# Redesigning a nanobody against a bacterial heavy-metal-associated domain-containing protein

The target is a bacterial heavy-metal-associated domain-containing protein: MLVPKSMCREGDMVKKLELNIEGMSCPHCVQAVRSTLEGLPGVESVLVELSDKKATLDVDDDFDVALAVTAVEETGFSVV

The starting nanobody, numbered sequentially rather than by an antibody scheme: QVQLVESGGGLVQAGGSLRLSCAASGFTFEIVAMHWYRQAPGKEREWVAAISARGGRTHYADSVKGRFTISRDNAKNTVYLQMNSLKPEDTAVYYCNVLVEISPGRYSHYWGQGTQVTVSS

Backbone model:
């Protein structure tokens, strides 16, 4: 008996990743963080919330979290 | 206890090859991405390469693209860096690195002790 190649449906492989980000103080900061995170391979969506100092990403199950942390740090902010 | 132990460094002539290994323990290796960094004398530590948890994605710094290949063996908890066409500019201490979630939303980098690579002209 062979297992079908497409056992999983799309959407079931998406995971939530939350990053706490210090240093975001304005709407331009939010856009910078959002843009850099949206460009990473494996990111499906990004929500950046200034009031909560948080980015929430929908990512695939093989996503490299260290790339996201590094990308945020390169924009000038800290992941805490 | 997270531990990363690099090996495989040494002295090699320009144009030569080396294969670095990083043995990992103290965390669930197969669910985290692994990275290589290097630090040349008098310079800032720089990122070199990355490999996703399952090995489906690899990324390289422009300075090494086409010459270095990162790979992993999840059964052996080991990540590798195959370095070909080495140049004197590749001389550095090479570190493997893992980012581990220490509490919800909080991440910490862990580093090995490094392995010296020296490329003579």
């Amino acid at each position: 008996m062979l297992v079908p190649k497409s056992m999983c449906r799309e959407g079931d492989m998406v995971k939530k990743l939350e990053l706490n980000i210090e240093g975001m103080s304005c709407p331009h900061c939010v856009q910078a963080v959002r843009s850099t995170l949206e460009g990473l391979p494996g990111v499906e969506s990004v929500l950046v919330e200034l009031s909560d100092k948080k980015a929430t990403l929908d990512v695939d199950d093989d996503f490299d979290v260290a790339l996201a942390v590094t990308a945020v740090e390169e924009t000038g902010f800290s992941v805490v | 206890q997270v531990q990363l132990v690099e090996s495989g460094g040494g002295l090699v002539q320009a144009g030569g090859s080396l294969r670095l290994s990083c043995a990992a323990s103290g965390f669930t290796f197969e669910i985290v991405a692994m990275h290589w960094y290097r630090q040349a004398p008098g310079k800032e530590r720089e990122w070199v390469a990355a490999i996703s948890a399952r090995g489906g994605r690899t990324h390289y710094a422009d300075s090494v693209k086409g010459r270095f290949t990162i790979s992993r063996d999840n059964a052996k908890n080991t990540v590798y860096l195959q370095m070909n066409s080495l140049k004197p500019e590749d001389t550095a201490v090479y570190y493997c690195n893992v980012l581990v979630e220490i509490s919800p939303g909080r991440y910490s980098h862990y580093w090995g002790q490094g392995t010296q690579v020296t490329v003579s002209s």

Every structure and every effect on binding here is predicted by computer, not measured.

## Round 1: p.Leu99Val

Binder Leu99, in CDR3, rests against Val65, Ala66 and Val69 on a target helix. Relative to the starting design, p.Leu99Val makes the predicted interaction stronger, and the variant becomes the working design.

Valine keeps Ala66 and Val69 but lets go of Val65. Binder His109 gains a hydrogen bond to target Glu73, while some CDR2 contacts drop away. The shorter hydrophobic side chain may let CDR3 settle more comfortably against the helix.

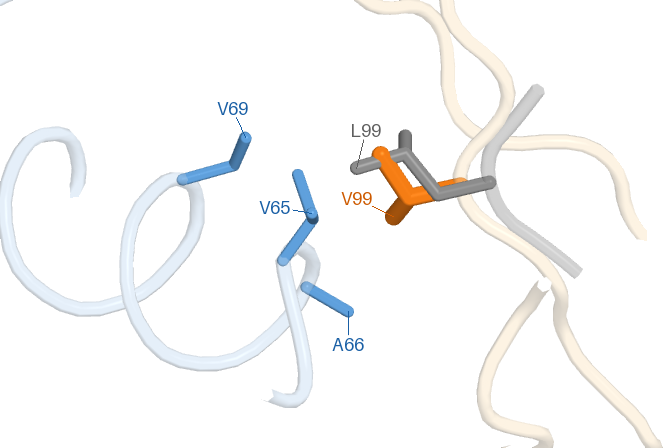
p.Leu99Val beside target Val65, Ala66 and Val69, with the old side chain gray, the new one orange and target residues blue. Here and below, any dashes link polar atoms that lie close in one sampled model; a bond that most other predictions lack is treated as absent in the text.

## Round 2: p.Arg57Asn, p.Gly105Val and p.Arg106Lys

In CDR2, binder Arg57 began with contacts to target Pro41, Asp60 and Asp62. In CDR3, Gly105 hydrogen-bonds backbone to backbone with target Asn20, and Arg106 touches target Val80. Once these substitutions are introduced, the predicted interaction weakens sharply, so they are dropped.

The variant has no reliable placement on the target. A branched valine might crowd the close backbone approach at 105, but any of the three could be responsible.

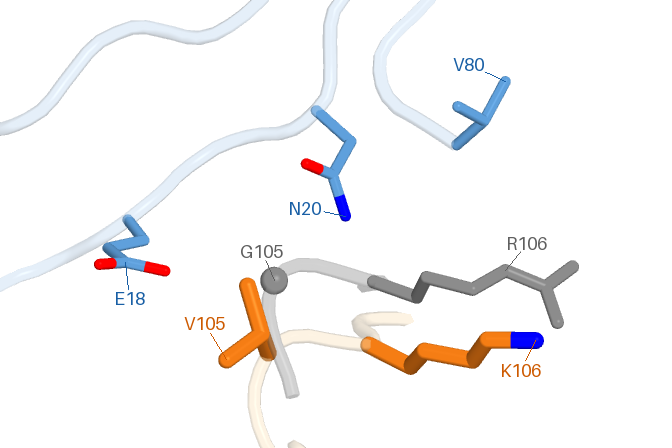
p.Gly105Val and p.Arg106Lys with target Glu18, Asn20 and Val80.

## Round 3: p.Ile31Asp, p.Ala33His and p.Pro104Lys

In the binder's CDR1, Ile31 has no lasting contact and Ala33 sits against target Asp64, while Pro104 in CDR3 only grazes target Asn20. Predicted affinity with this trio is improved, and all three join the working design.

His33 lies against target Asp62 and Asp64 and hydrogen-bonds to the Asp62 backbone. Lys104 forms a salt bridge with target Glu18 and a backbone hydrogen bond to Asn20, while Asp31 stays out of contact. Binder Arg57 gains a salt bridge to Asp62 as Ser52 and Ala53 lose their bonds to it. Both His33 and Lys104 plausibly suit their acidic surroundings, though the credit cannot be divided.

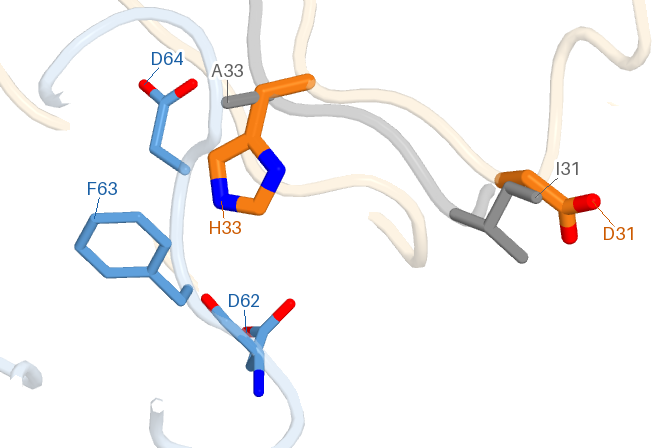
p.Ala33His and p.Ile31Asp with target Asp62, Phe63 and Asp64.

## Round 4: p.Arg57Asn

Binder Arg57 now lies along target Asp62, with a salt bridge to its side chain and a hydrogen bond to its backbone. The predicted outcome of p.Arg57Asn is no real change in binding, and the working design keeps arginine.

Asparagine still hydrogen-bonds to Asp62. A neutral polar partner seems to be enough here.

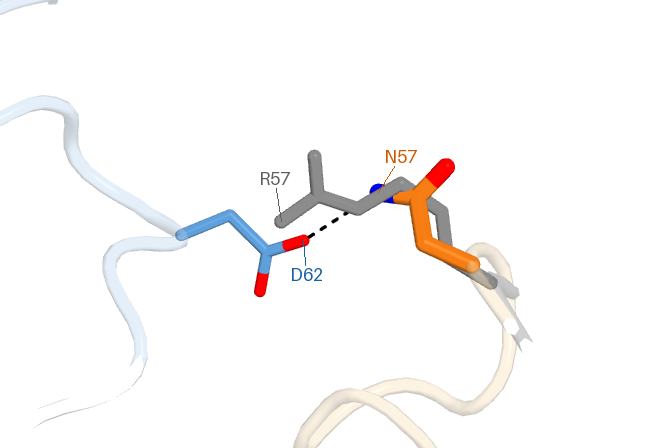
p.Arg57Asn with target Asp62.

## Round 5: p.His33Gly, p.Val99Leu and p.Lys104Pro

Binder His33 holds the target's Asp62–Asp64 loop, Val99 touches target Ala66 and Val69, and Lys104 engages target Glu18 and Asn20. According to the prediction, these substitutions make the binder much worse at holding the target, and they are set aside.

Gly33 hardly reaches Asp64, Pro104 has no stable partner, and Leu99 touches the same residues valine did. The binder also loses the Arg57 salt bridge and the Gly105 backbone bond. Loosening both the loop and strand contacts probably explains the drop.

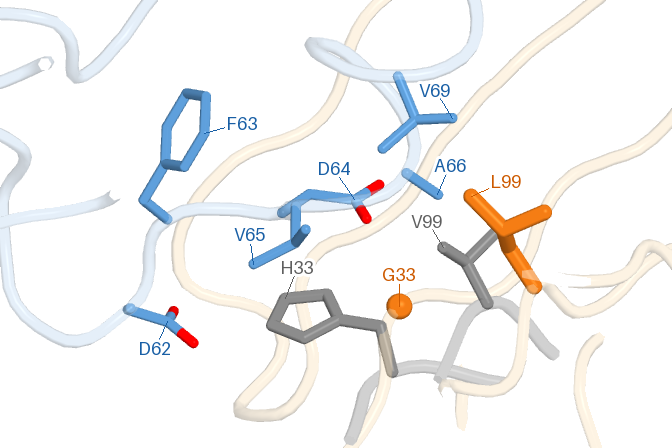
p.Val99Leu and p.His33Gly with the target stretch from Asp62 to Ala66, plus Val69.

## Round 6: p.Asp31Ile, p.His33Ala and p.Val99Leu

These restore three starting residues, replacing the binder's noncontacting Asp31, His33 on the target's acidic loop and Val99 on its helix. Here's what they do in the model: they lower affinity steeply. The working design stands.

Ala33 touches only target Asp64, and Leu99 regains target Val65. Although Lys104 remains, both it and Gly105 lose their backbone bonds to target Asn20. The lysine apparently cannot secure that strand without support from the rest of the binder.

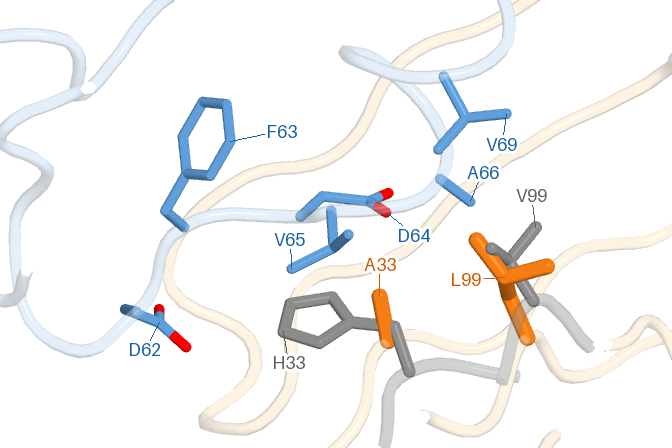
p.Val99Leu and p.His33Ala with target Asp62, Asp64, Val65, Ala66 and Val69.

## Round 7: p.Arg57Lys, p.Gly105Leu and p.Tyr107Glu

Binder Arg57 pairs with target Asp62, and Gly105 with Asn20. In CDR3, Tyr107 nestles among target Leu17, Leu19, Val65, Val69 and Val79. Relative to the working design, this set makes the predicted interaction far weaker, and it is discarded.

No dependable complex emerges. Burying a glutamate among hydrophobic residues should be costly, and leucine may be too bulky for position 105.

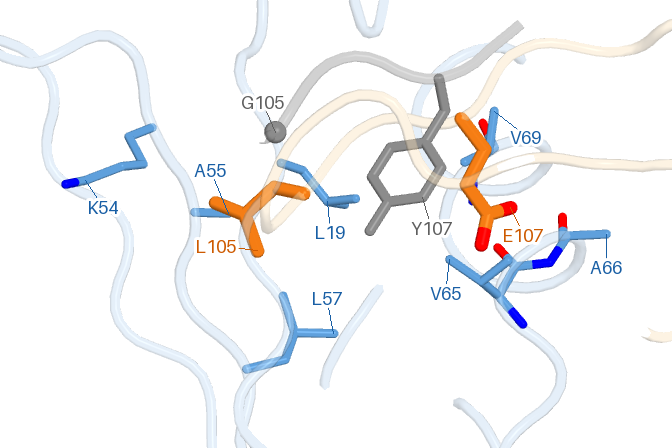
p.Tyr107Glu and p.Gly105Leu laid onto the earlier design's pose, near target Leu19, Val65 and Val69.

## Round 8: p.Ala53Ser, p.Arg106Thr and p.Ser108Pro

Binder Ala53, in CDR2, just brushes target Asp62. In CDR3, Arg106 leans on target Asn20 and Val80, and Ser108 has no regular contact. Once these substitutions are introduced, the predicted interaction strengthens, giving a new working design.

Ser53 hydrogen-bonds to Asp62, and Thr106 touches Val80 and hydrogen-bonds to its backbone. Binder Val99 slips off target Val69. The small hydroxyl side chains seem well matched to nearby acceptors, and Pro108 may stiffen CDR3 without touching the target, but none is tested alone.

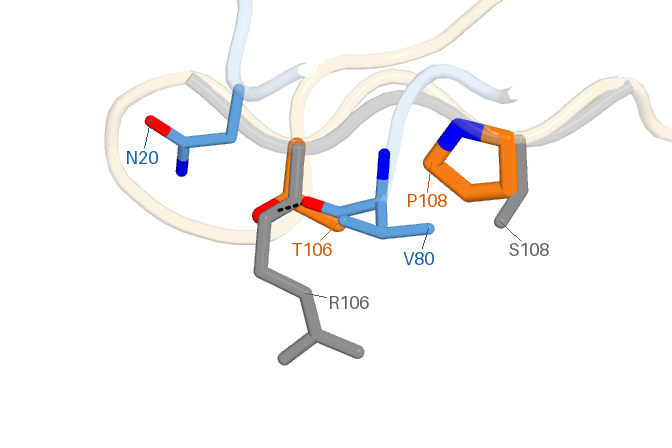
p.Arg106Thr and p.Ser108Pro with target Asn20 and Val80.

## Round 9: p.His33Leu, p.Gly105Asn and p.His109Trp

Binder His33, Gly105 and His109 hydrogen-bond to target Asp62, Asn20 and Glu73, respectively. Predicted affinity with this combination is severely compromised, so it goes no further.

The model cannot place the binder with confidence. Leucine has no side-chain donor for the acidic loop, and the other two substitutions add bulk at polar contacts, so several problems may compound.

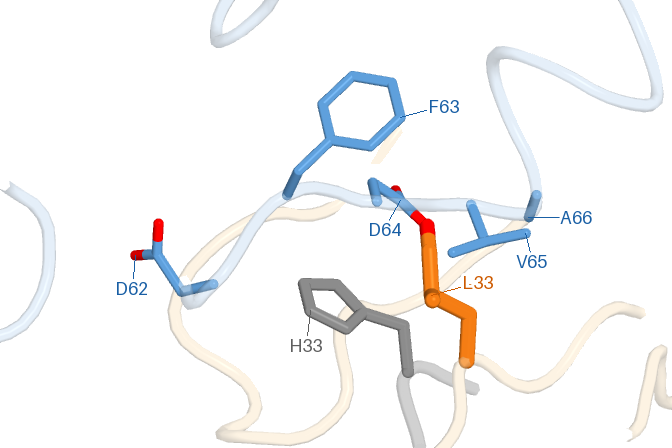
p.His33Leu with the target stretch from Asp62 to Ala66.

## Round 10: p.Ser53Asn, p.Val99Ser and p.Tyr107Phe

Binder Ser53 bonds to target Asp62, Val99 touches target Ala66, and Tyr107 occupies the target's hydrophobic patch. The predicted outcome is a large loss of binding, and the working design is retained.

Without a trustworthy pose, the cause is uncertain. Serine gives up hydrophobic surface against the helix, and asparagine may fit less neatly beside Asp62.

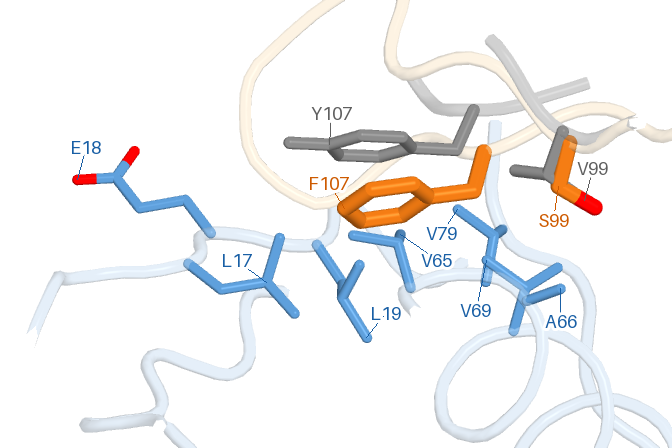
p.Tyr107Phe and p.Val99Ser laid onto the earlier design's pose, with target Leu17, Leu19, Val65, Ala66 and Val69.

## Round 11: p.Lys104Arg, p.Gly105Gln and p.Tyr107Thr

Binder Lys104 and Gly105 run along the target strand at Glu18 and Asn20, with Tyr107 in the neighboring patch. According to the prediction, these substitutions leave the binder far worse at holding the target, and none is kept.

No convincing binding arrangement appears. Threonine is probably too small to fill in for the ring, while glutamine adds a long side chain where the backbones meet.

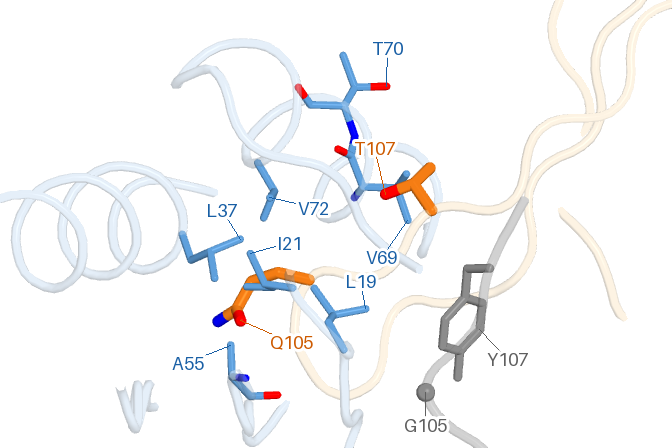
p.Tyr107Thr and p.Gly105Gln laid onto the earlier design's pose, near target Leu19, Ile21 and Val69.

## Round 12: p.Tyr107Phe

Binder Tyr107 contacts target Leu17, Leu19, Val65 and Val69. Here's what p.Tyr107Phe does on its own: it leaves predicted affinity about the same. Tyrosine stays.

Phenylalanine keeps those contacts and also reaches target Val79, suggesting that the ring matters and the hydroxyl is dispensable. That points to the substitutions at 53 or 99 as the likelier trouble in round 10.

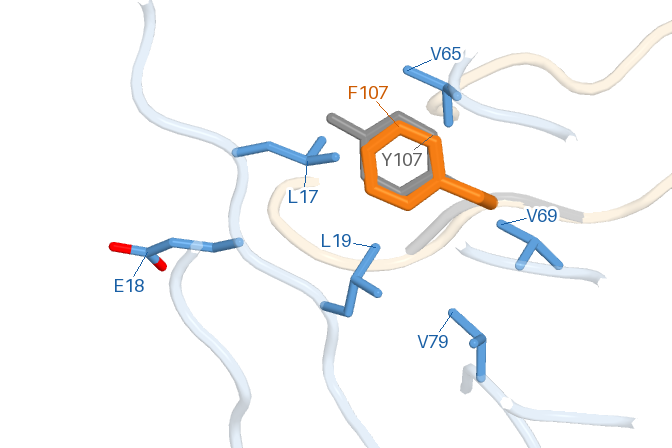
p.Tyr107Phe with target Leu17, Leu19, Val65, Val69 and Val79.

## Round 13: p.Tyr107His

Binder Tyr107, spanning the same target leucines and valines, now gives way to histidine. Relative to the working design, p.Tyr107His makes the predicted interaction weaker, and it is not adopted.

Histidine loses target Leu17 but gains hydrogen bonds with the target backbone at Glu18 and Val80. These apparently do not compensate for a smaller, more polar ring in a hydrophobic site.

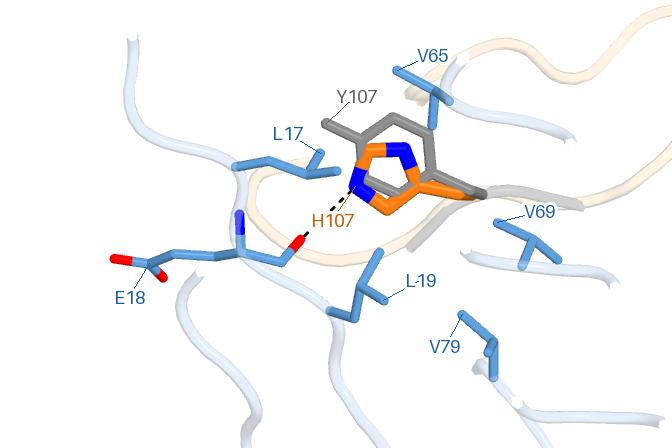
p.Tyr107His with target Leu17, Glu18, Leu19, Val65 and Val69.

## Round 14: p.Ser53Thr, p.Gly105Asp and p.Tyr107Trp

Binder Ser53 and Gly105 bond to target Asp62 and Asn20, and Tyr107 fills the hydrophobic patch. Once this trio is introduced, the predicted interaction weakens greatly, and the working design carries on.

The binder's position is left unresolved. Aspartate would bring negative charge near target Glu18, and tryptophan may be too large for the patch, though neither idea is tested separately.

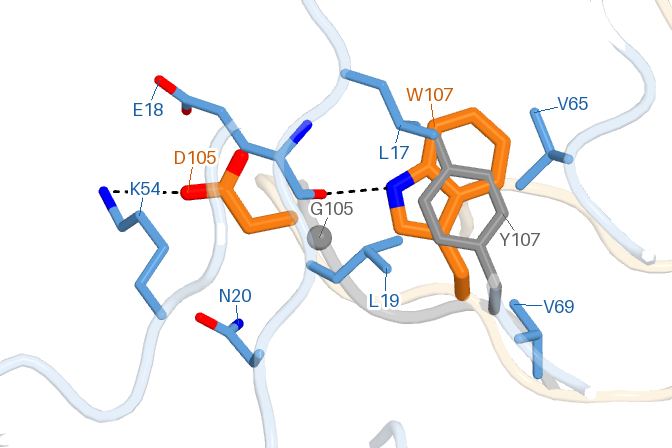
p.Tyr107Trp and p.Gly105Asp with target Glu18, Leu19, Asn20, Val65 and Val69.

## Round 15: p.Ser53Leu, p.Lys104Arg and p.Gly105Ala

Binder Ser53 hydrogen-bonds to target Asp62, while Lys104 touches target Glu18 and, like Gly105, bonds through its backbone to Asn20. Predicted affinity for this set is heavily compromised, and it is left behind.

Leu53 touches Asp62 without a hydrogen bond. Arg104 forms a salt bridge with Glu18 but loses the Asn20 bond and approaches the like-charged target Lys54. Ala105 keeps its backbone bond and presses against target Glu18 and Leu19, while binder Tyr107 loses target Val69. Lost bonds, repulsion and a nudged CDR3 could all contribute.

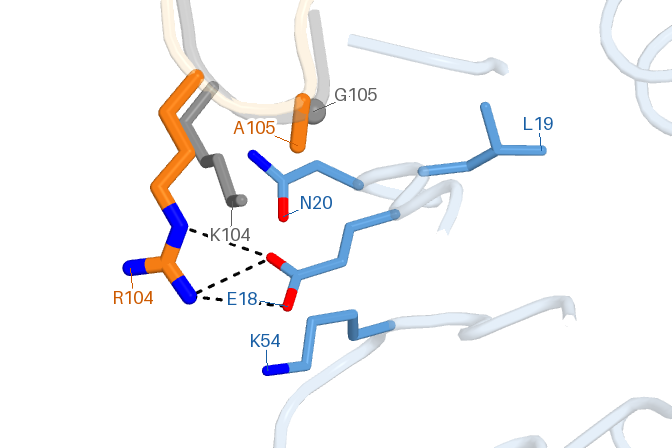
p.Gly105Ala and p.Lys104Arg with target Glu18, Leu19, Asn20 and Lys54.

## Round 16: p.His33Asp, p.His35Val and p.Arg57Tyr

Binder His33 and Arg57 engage target Asp62, while His35, in CDR1, hydrogen-bonds to target Asp64 and touches Ala66. The predicted outcome is a major loss of binding, so the working design is unchanged.

There is no credible pose to inspect. Aspartate would face an already acidic loop and valine cannot replace the histidine's hydrogen bond, making poor polar matching a likely cause.

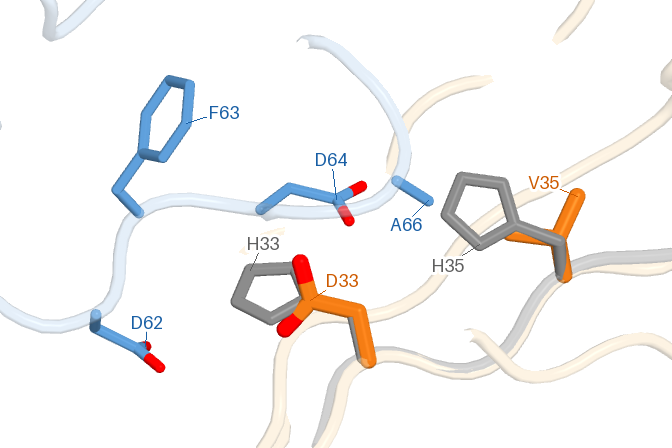
p.His33Asp and p.His35Val laid onto the earlier design's pose, with target Asp62, Asp64 and Ala66.

## Round 17: p.Ser52Leu, p.Ser53Arg and p.Lys104Ser

Binder Ser52 skims target Asp62, Ser53 bonds to it, and Lys104 lies against target Glu18 and Asn20. According to the prediction, this variant is much worse at holding the target, and it is passed over.

Its placement is uncertain. Arginine's charge ought to suit Asp62, but two larger CDR2 residues may not fit, and serine gives up lysine's reach toward Glu18.

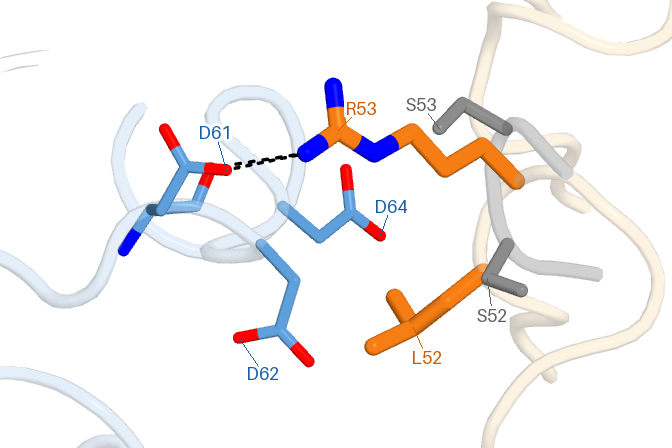
p.Ser53Arg and p.Ser52Leu with target Asp61, Asp62 and Asp64.

## Round 18: p.Ser53Val, p.Lys104Pro and p.Gly105Ser

Binder Ser53 bonds to target Asp62, and the backbones of Lys104 and Gly105 bond to target Asn20. Here's what these substitutions do: they cut predicted affinity sharply. None is carried forward.

Val53 scarcely meets Asp62, and Pro104 makes no lasting contact. Ser105 hydrogen-bonds to target Glu18 instead of Asn20, which probably cannot make up for the lost backbone pairing.

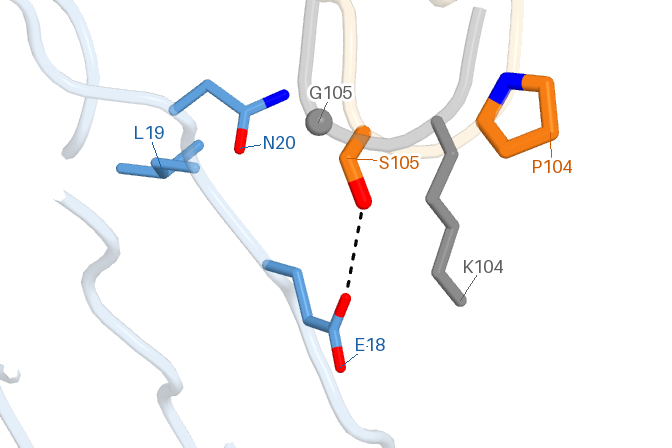
p.Gly105Ser and p.Lys104Pro with target Glu18, Leu19 and Asn20.

## Round 19: p.Arg57Tyr, p.Lys104Arg and p.Tyr107Arg

Binder Arg57 pairs with target Asp62, Lys104 meets the target strand, and Tyr107 sits in the hydrophobic patch. Relative to the working design, these substitutions make the predicted interaction far weaker, and they are not taken up.

The model finds no secure arrangement. A charged arginine among the target's leucines and valines is a plausible culprit, though the other substitutions may share the blame.

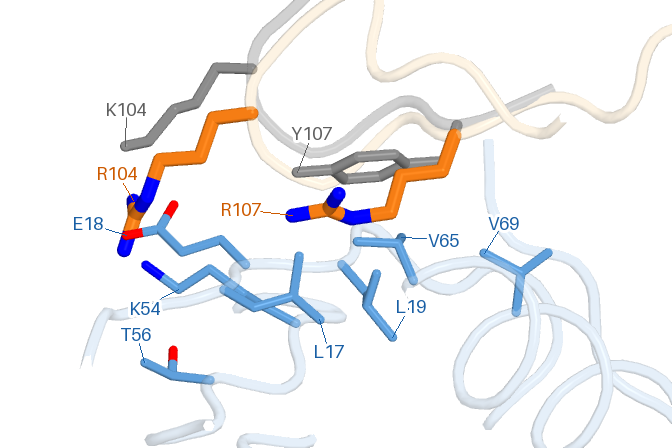
p.Tyr107Arg and p.Lys104Arg laid onto the earlier design's pose, with target Leu17, Glu18, Leu19, Lys54, Val65 and Val69.

## The resulting design

The best design overall comes from round 8: QVQLVESGGGLVQAGGSLRLSCAASGFTFEDVHMHWYRQAPGKEREWVAAISSRGGRTHYADSVKGRFTISRDNAKNTVYLQMNSLKPEDTAVYYCNVVVEISKGTYPHYWGQGTQVTVSS

It carries p.Ile31Asp, p.Ala33His, p.Ala53Ser, p.Leu99Val, p.Pro104Lys, p.Arg106Thr and p.Ser108Pro. It is predicted to bind far better than the starting nanobody, with moderate confidence in the modelled interface.

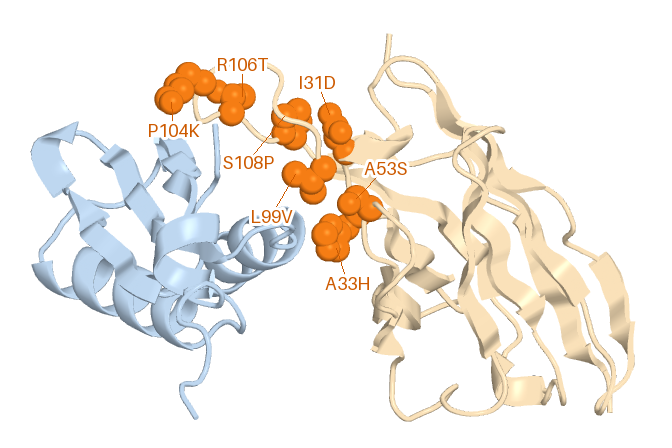
The whole final complex, with the target pale blue, the binder pale orange and side chains that differ from the start as orange spheres.

## What this target wants from a binder

At the target's hydrophobic patch of Leu17, Leu19, Val65 and Val69, the predictions favor tyrosine or phenylalanine at binder position 107. Against the helix, they prefer valine to leucine at 99, with His109 bonding to target Glu73.

Along the target strand, they favor binder Lys104 and Gly105, whose backbones pair with target Asn20, followed by Thr106 at target Val80. Every variant that replaces Gly105 fares far worse, although each carries other substitutions too.

At the target's Asp62–Asp64 loop, they favor hydrogen-bond donors: binder His33, His35, a small Ser53, and arginine or asparagine at 57.

The predictions argue against histidine at 107. More tentatively, because the evidence comes from combined substitutions, they disfavor charged or small residues there, any side chain at 105, proline or arginine at 104, and acidic, hydrophobic or bulky replacements for the donors facing the acidic loop.